The target was a DUF1801 domain-containing protein from Shimia.

Target sequence: MTVSSYIDSLPPAPRAHLNLLQQIIRNAADTSAATPLTENLKWGQPSYAPPKGMGTPIRLSWSEKTPDHVAFLVHCQTSLVEEWRLMFGETYVFDGNRAVHLQVAQPLPKDALHQMAVMALTYHTRKP

Starting nanobody (VHH), numbered sequentially along the chain: QVQLQESGGGLVQAGGSLRLSCTTSGRTSGITLLSWFRQAPGEEREFVGAIYSGGGSFYYADSVKGRFTISRDNAKNTFYLQMNSLKTEDTAVYYCAALTVDRSGGEKYNAYWGQGTQVTVSS

Here is the predicted structure of the unmutated complex.
């Protein structure tokens, strides 16, 4: 199963959200020169990895068990969710150290997600 | 231990321009990201644009892209938001924010915010 076939298999609403999230991630990679992205499934989830040494992968998920939101995930050993909480505050629903949850019934916060994606894709190179 | 001070806000007619400044002081060596946010009355704070501490990448919200420009003067520890072709929808309090890392005892991240500067765009 490919990333595109995974997304295409979803119900219309989460499919639209994941397609937009994929575009946000690709745009973030372009604007931060974190290209090319390696796009594949990891643990059955779309994964978007920057070149080695630049940053850390972003994964996307949706589950029938929690159908009201999609997840925008990073590795829990990173400080990314801590950084996101500090910058974006209580506006967003963060899950532990691994994810921000995004409501399927609400428009995506494209500008904030672009920033979050850049922070992940440049995780190693943006550190002073 | 980073202090941020915005300045340059004010009243301007639609179509006009303003330049906001954000002066950073204190332990600025750990700054990894500098950002502008804005908040209109009764609204959530929203992202406007950002720059890495290393420079070179500028990210803008779609609503301001092509009209706003971020620049930086490292000698003055200041970064700027040049706002052109202003619209009444740009009326808000504008905040600068810094994300810092401190590696002295392990990696510790903090965010610091300025007090904000009011921008009012009249028709």
């Amino acid at each position: 199963m490919t990333v595109s076939s995974y997304i295409d298999s979803l119900p219309p609403a989460p499919r639209a959200h994941l397609n937009l999230l994929q575009q946000i991630i690709r745009n973030a990679a372009d604007t931060s020169a974190a290209t090319p992205l390696t796009e594949n499934l990891k643990w059955g989830q779309p994964s978007y990895a920057p070149p080695k040494g630049m940053g850390t992968p972003i994964r996307l998920s949706w589950s029938e068990k929690t159908p009201d939101h999609v997840a925008f995930l990073v590795h829990c050993q990173t400080s990314l969710v801590e950084e996101w909480r500090l910058m974006f505050g209580e506006t967003y629903v963060f899950d532990g150290n691994r994810a921000v949850h995004l409501q399927v019934a609400q428009p995506l916060p494209k500008d904030a997600l672009h920033q979050m994606a850049v922070m992940a894709l440049t995780y190693h190179t943006r550190k002073p | 231990q980073v202090q941020l001070q915005e300045s340059g806000g004010g009243l301007v007619q639609a179509g006009g321009s303003l330049r906001l400044s954000c002066t950073t002081s204190g332990r600025t060596s750990g700054i990894t990201l500098l950002s502008w946010f804005r908040q209109a009355p009764g609204e959530e704070r929203e992202f406007v644009g950002a720059i890495y501490s290393g420079g070179g990448s500028f990210y803008y919200a779609d609503s301001v892209k092509g009209r706003f420009t971020i620049s930086r003067d490292n000698a003055k520890n200041t970064f700027y938001l040049q706002m052109n072709s202003l619209k009444t929808e740009d009326t808000a309090v504008y905040y600068c924010a810094a994300l810092t890392v401190d590696r002295s005892g392990g990696e510790k991240y903090n965010a610091y915010w300025g007090q904000g500067t009011q921008v009012t765009v009249s028709s």

All structures and outcomes were computed, and none was confirmed by experiment.

Design 1 carried Y59->T in CDR2 and V101->H in CDR3, replacing residues that rested on target H114 and P128, respectively. The model indicated that the pair weakened the interface, so the starting nanobody remained the incumbent. The variant could not be placed reliably, leaving the cause unresolved.

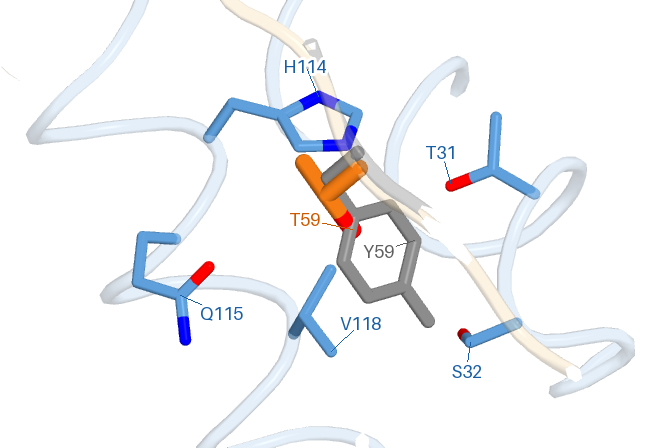
Y59->T overlaid on the earlier pose, with the old side chain gray, the new one orange and target residues, including H114 and Q115, blue. Each close-up shows one of several predicted models, with close polar atoms joined by dashes; the description keeps to bonds found in a majority of the models.

Design 2 combined T32->L in CDR1 with E107->P in CDR3. The threonine had lain against target P128, and the glutamate had formed a salt bridge with target K127. Predicted recognition improved over the incumbent, and both substitutions were kept. Leucine retained the P128 contact, perhaps suiting that nonpolar ring better. The salt bridge disappeared, as did the contacts of binder V101 and R103 with P128, so the contacts explained the gain poorly.

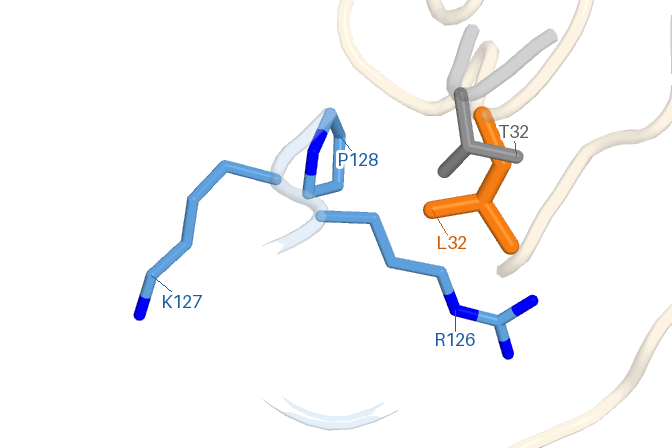
T32->L beside target R126, K127 and P128.

Design 3 introduced L99->E, R103->K and A111->D into CDR3. Binder L99 had touched target E83, L86 and M87, binder A111 had touched L86, and the arginine had no stable partner. Set against the incumbent, the variant was a far weaker predicted binder and was discarded. No dependable pose emerged, but carboxylates would plausibly be costly against a nonpolar helical patch bordered by glutamates.

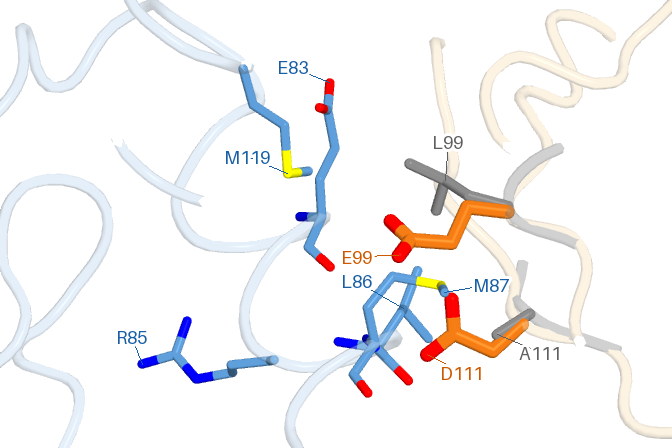
L99->E and A111->D overlaid on the earlier pose, near target E83, L86 and M87.

Design 4 tested F58->T in CDR2 with P107->E and Y109->V in CDR3. Of the old residues, only the tyrosine had consistently engaged the target, hydrogen bonding to S79 and lying against E82 and E83. The resulting binder was predicted to be much tighter and became the incumbent. Valine lost the hydrogen bond but kept those neighbors and reached target L86, while binder E107 regained its salt bridge and binder Y52 hydrogen bonded to target Q115. A compact hydrophobe may have fitted the helix better, although no substitution could be credited alone.

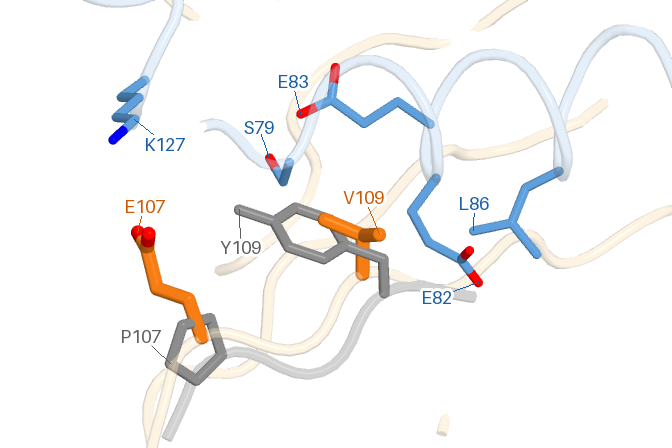
Y109->V and P107->E with target S79, E82, E83, L86 and K127.

Design 5 paired Y59->N with N110->S in CDR3. The tyrosine had by then settled against target T31, S32 and V118, while binder N110 grazed target L86. According to the model, the pair strengthened the interface, and both were carried forward. Binder N59 hydrogen bonded to target H114 and Q115, whereas the serine stayed peripheral, making the amide's polar pairing the likelier source of the gain.

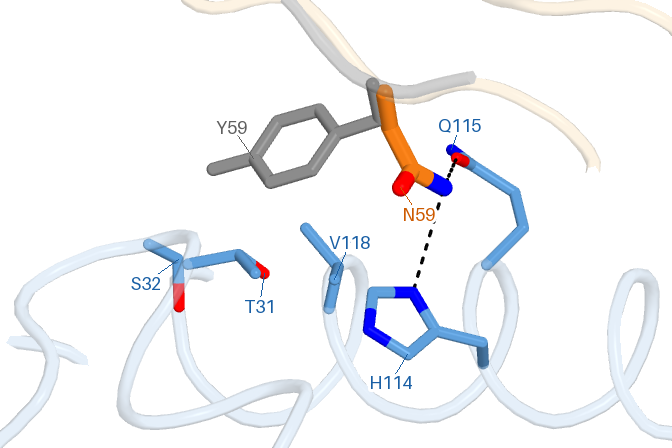
Y59->N among target T31, S32, H114, Q115 and V118.

Design 6 made L99->F and V109->A, where both old side chains had rested on target E83 and L86. Computed recognition was poorer than in the incumbent, which was retained. Phenylalanine spread across target S79, E82, E83 and L86, but alanine only brushed S79, and binder L32 left target P128. The larger ring apparently did not compensate for packing lost elsewhere.

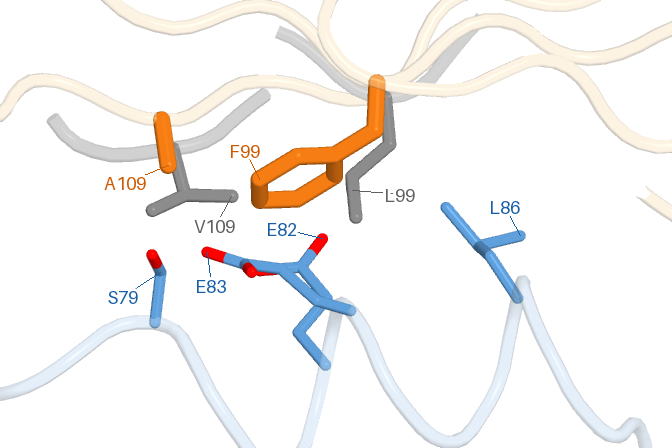
L99->F and V109->A near target S79, E82, E83 and L86, with the old binder overlaid on the new pose.

Design 7 joined I31->L in CDR1 to R103->Y. The isoleucine had skimmed target P128, and the arginine had sat near the like charge of target K127. Relative to the incumbent, this was a weaker predicted binder and was dropped. Both new residues made only marginal contact with the target's C-terminus, offering no clear explanation.

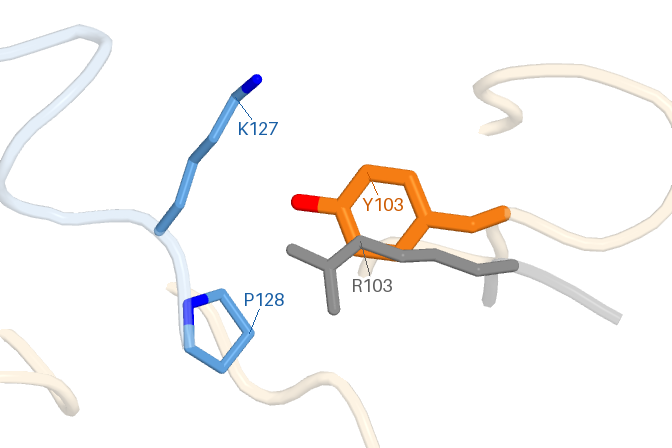
R103->Y beside target K127 and P128.

Design 8 evaluated N59->D and V101->P, replacing the amide bonded to target H114 and Q115 and the valine that again lay on target P128. The product was expected to bind far more loosely, and the incumbent stood. Aspartate kept only the H114 bond, and proline made no lasting contact. Losing the amide's hydrogen bond donor may have mattered, as may proline's constraint on CDR3.

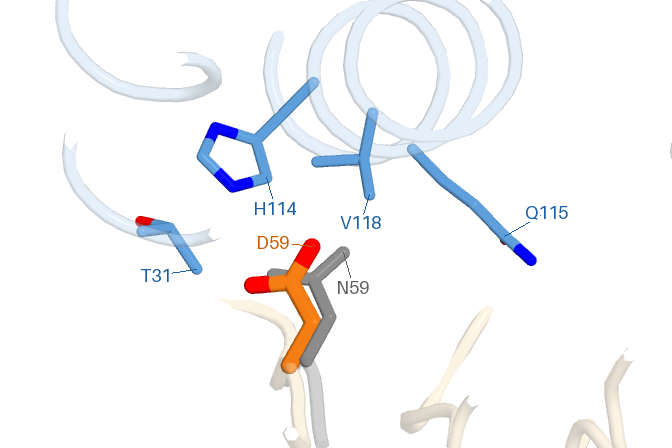
N59->D with target H114 and Q115.

Design 9 contained S35->N in CDR1 and S53->M in CDR2, whose serines had scarcely reached target M87 and P128, respectively. The model reported a greatly weakened interface, and neither was kept. Asparagine met M87 and hydrogen bonded to target Q115, while methionine grazed target R126. Binder L33 and F47 lost their respective contacts with target M87 and F88, suggesting that disturbed nonpolar packing outweighed the new bond.

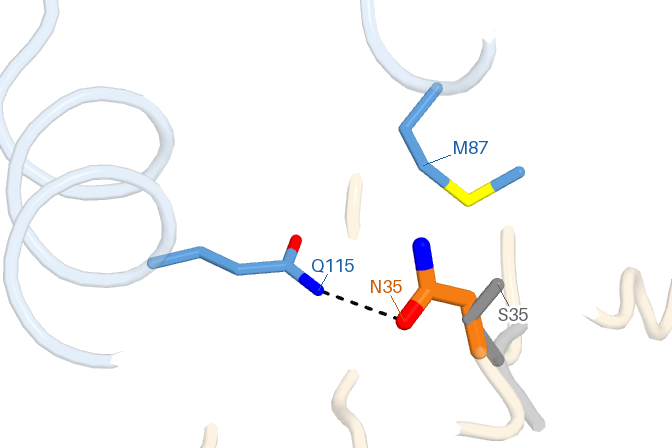
S35->N with target M87 and Q115.

Design 10 carried S53->N and S110->R, at positions in glancing contact with target P128 and L86, respectively. Predicted recognition was about equal to that of the incumbent, which stayed. Asparagine hydrogen bonded to the backbone of target R126, and the new arginine remained peripheral. Binder L32 lost target P128, possibly offsetting the added bond.

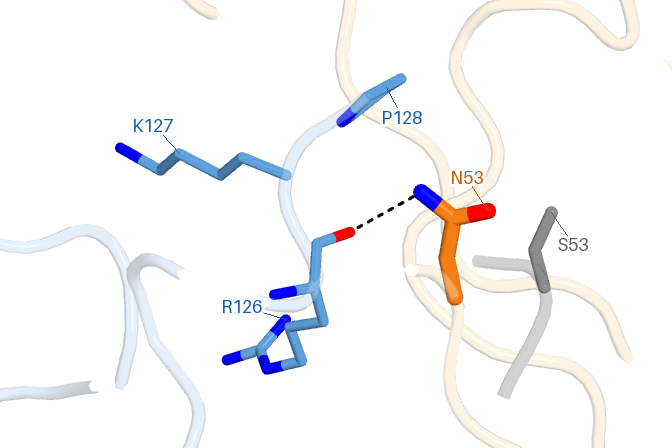
S53->N near target R126, K127 and P128.

Design 11 placed G54->D and N59->D in CDR2. The glycine had lightly touched target K127, and the asparagine had bonded to target H114 and Q115. Compared with the incumbent, the variant was a much weaker binder in the model and was set aside. Binder D54 met target T125 and R126, while binder D59 touched target T31 and kept the H114 bond but again lacked the Q115 bond. This recurrence pointed to a preference for the neutral amide, although aspartate was never tested alone.

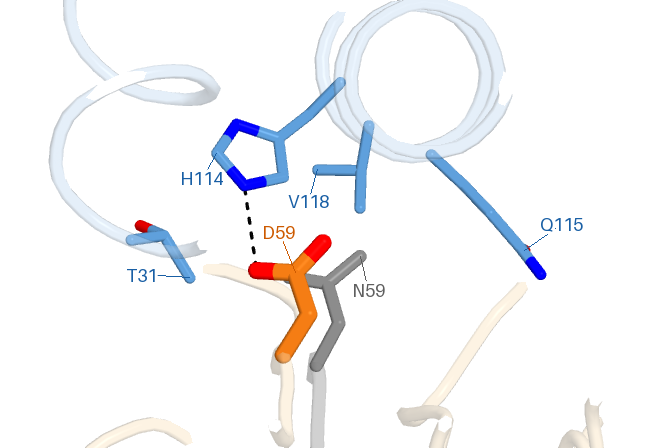
N59->D with target T31, H114 and Q115.

Design 12 examined I31->V and L33->T in CDR1 together with V101->F. Binder L33 had rested on target M87 and binder V101 on target P128, which the isoleucine only skimmed. Predicted binding was far looser, leaving the incumbent in place. Phenylalanine reached target K127 and P128, but the new valine had no stable partner, and threonine gave up M87 for a faint contact with target Q115. Reduced hydrophobic cover at position 33 was one plausible cause.

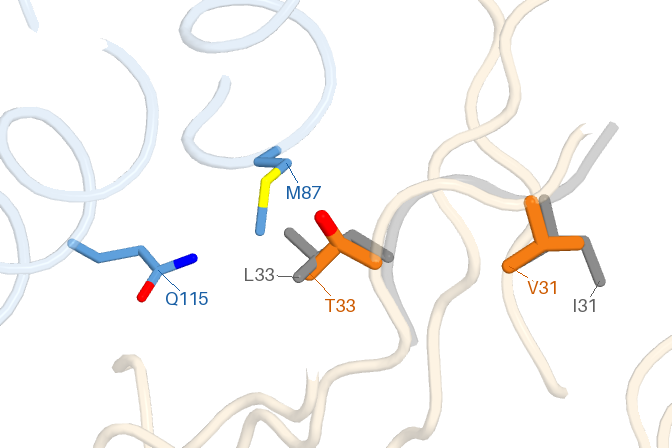
L33->T and I31->V with target M87 and Q115.

Design 13 combined R103->Y with S110->L, replacing the arginine near target K127 and the serine at the edge of target L86. The model indicated a weakened interface, and the pair was not adopted. Tyrosine lay against K127, leucine still hardly reached L86, and binder L32 lost target P128. Both designs with Y103 had thus fared worse, suggesting that tyrosine fitted poorly despite removing a like charge.

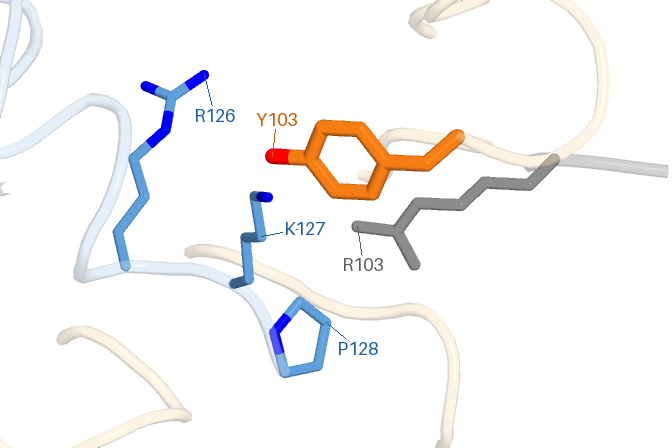
R103->Y near target R126, K127 and P128.

Design 14 introduced S35->I and R103->K, where serine had grazed target M87 and arginine had neighbored target K127. Modelled recognition roughly matched that of the incumbent, which was retained. Isoleucine contacted target M87 and F88, and lysine found no consistent partner. Binder L33 lost M87 while binder L99 moved onto it from target L86, so packing seemed to have been merely redistributed.

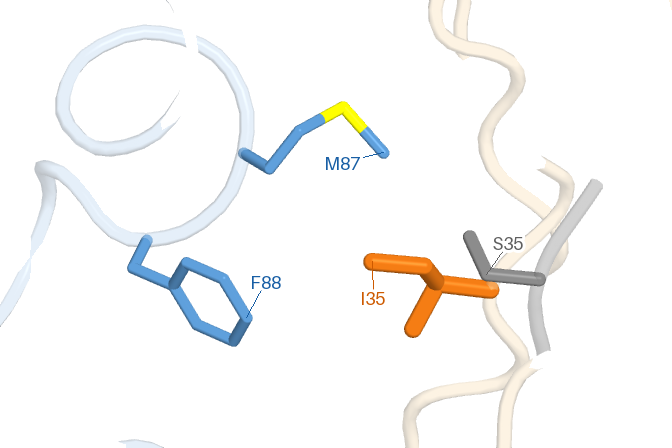
S35->I beside target M87 and F88.

Design 15 made I31->F and A111->W. The isoleucine had been marginal at target P128, whereas the alanine sat directly on target L86. Against the incumbent, the variant was a far weaker predicted binder and was discarded. Its placement was uncertain, but together with the earlier aspartate variant it suggested that binder position 111 suited a small nonpolar residue.

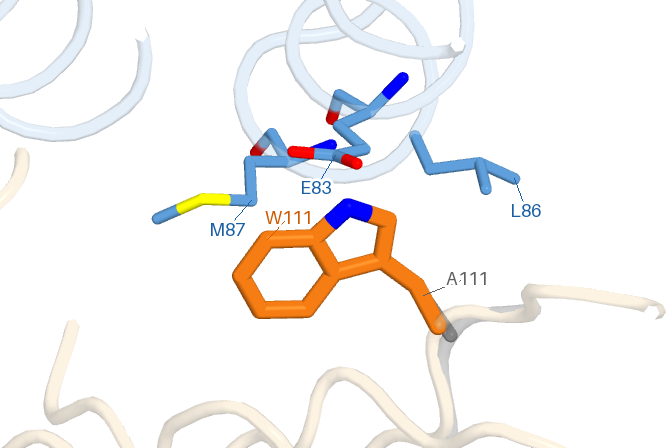
A111->W overlaid on the earlier pose, near target E83, L86 and M87.

Design 16 assessed L32->Y and E107->T. The leucine had lain against target K127 and P128, while the glutamate now only brushed K127. The resulting binder was predicted to be about as tight as the incumbent and did not replace it. Tyrosine hydrogen bonded to target E83 and touched target R126, and threonine grazed target S79. Binder L99 lost target E83 and L86, which may have cancelled any gain.

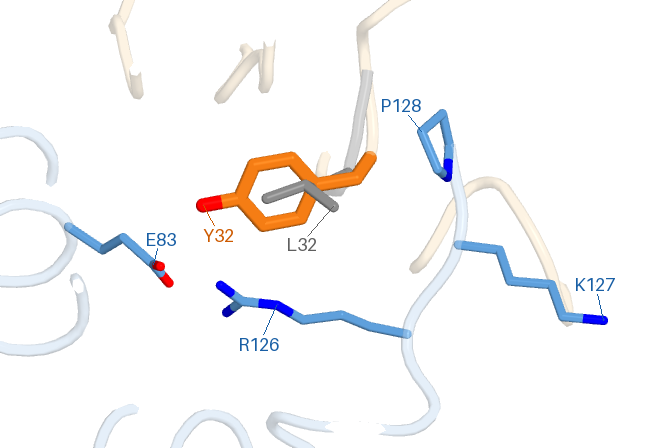
L32->Y with target E83, R126, K127 and P128.

Design 5 was the best overall, with predicted binding far stronger than at the start. It carried T32->L, F58->T, Y59->N, Y109->V and N110->S, with E107 restored.

Final sequence: QVQLQESGGGLVQAGGSLRLSCTTSGRTSGILLLSWFRQAPGEEREFVGAIYSGGGSTNYADSVKGRFTISRDNAKNTFYLQMNSLKTEDTAVYYCAALTVDRSGGEKVSAYWGQGTQVTVSS

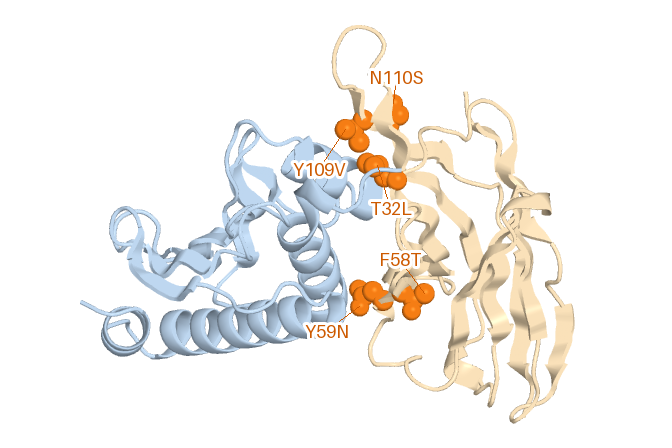
The final complex, with the target pale blue, the binder pale orange and side chains differing from the start as orange spheres.

The predictions favored nonpolar cover of the target helix spanning E83 to F88, supplied by binder L33, L99, V109 and a small A111 alongside framework F37, F47 and W113. They also favored a neutral amide at binder position 59, facing target H114 and Q115, and aliphatic residues at 32 and 101 against the target's C-terminus, although tyrosine was tolerated at 32. Binder positions 107 and 110 were more permissive. Because substitutions always came in groups, these preferences remained inferences. The changes to avoid appeared to be acidic residues at binder positions 59, 99 and 111, bulk at 111, tyrosine at 103, replacement of V101, and polar substitutions at 33 or 35 beside target M87.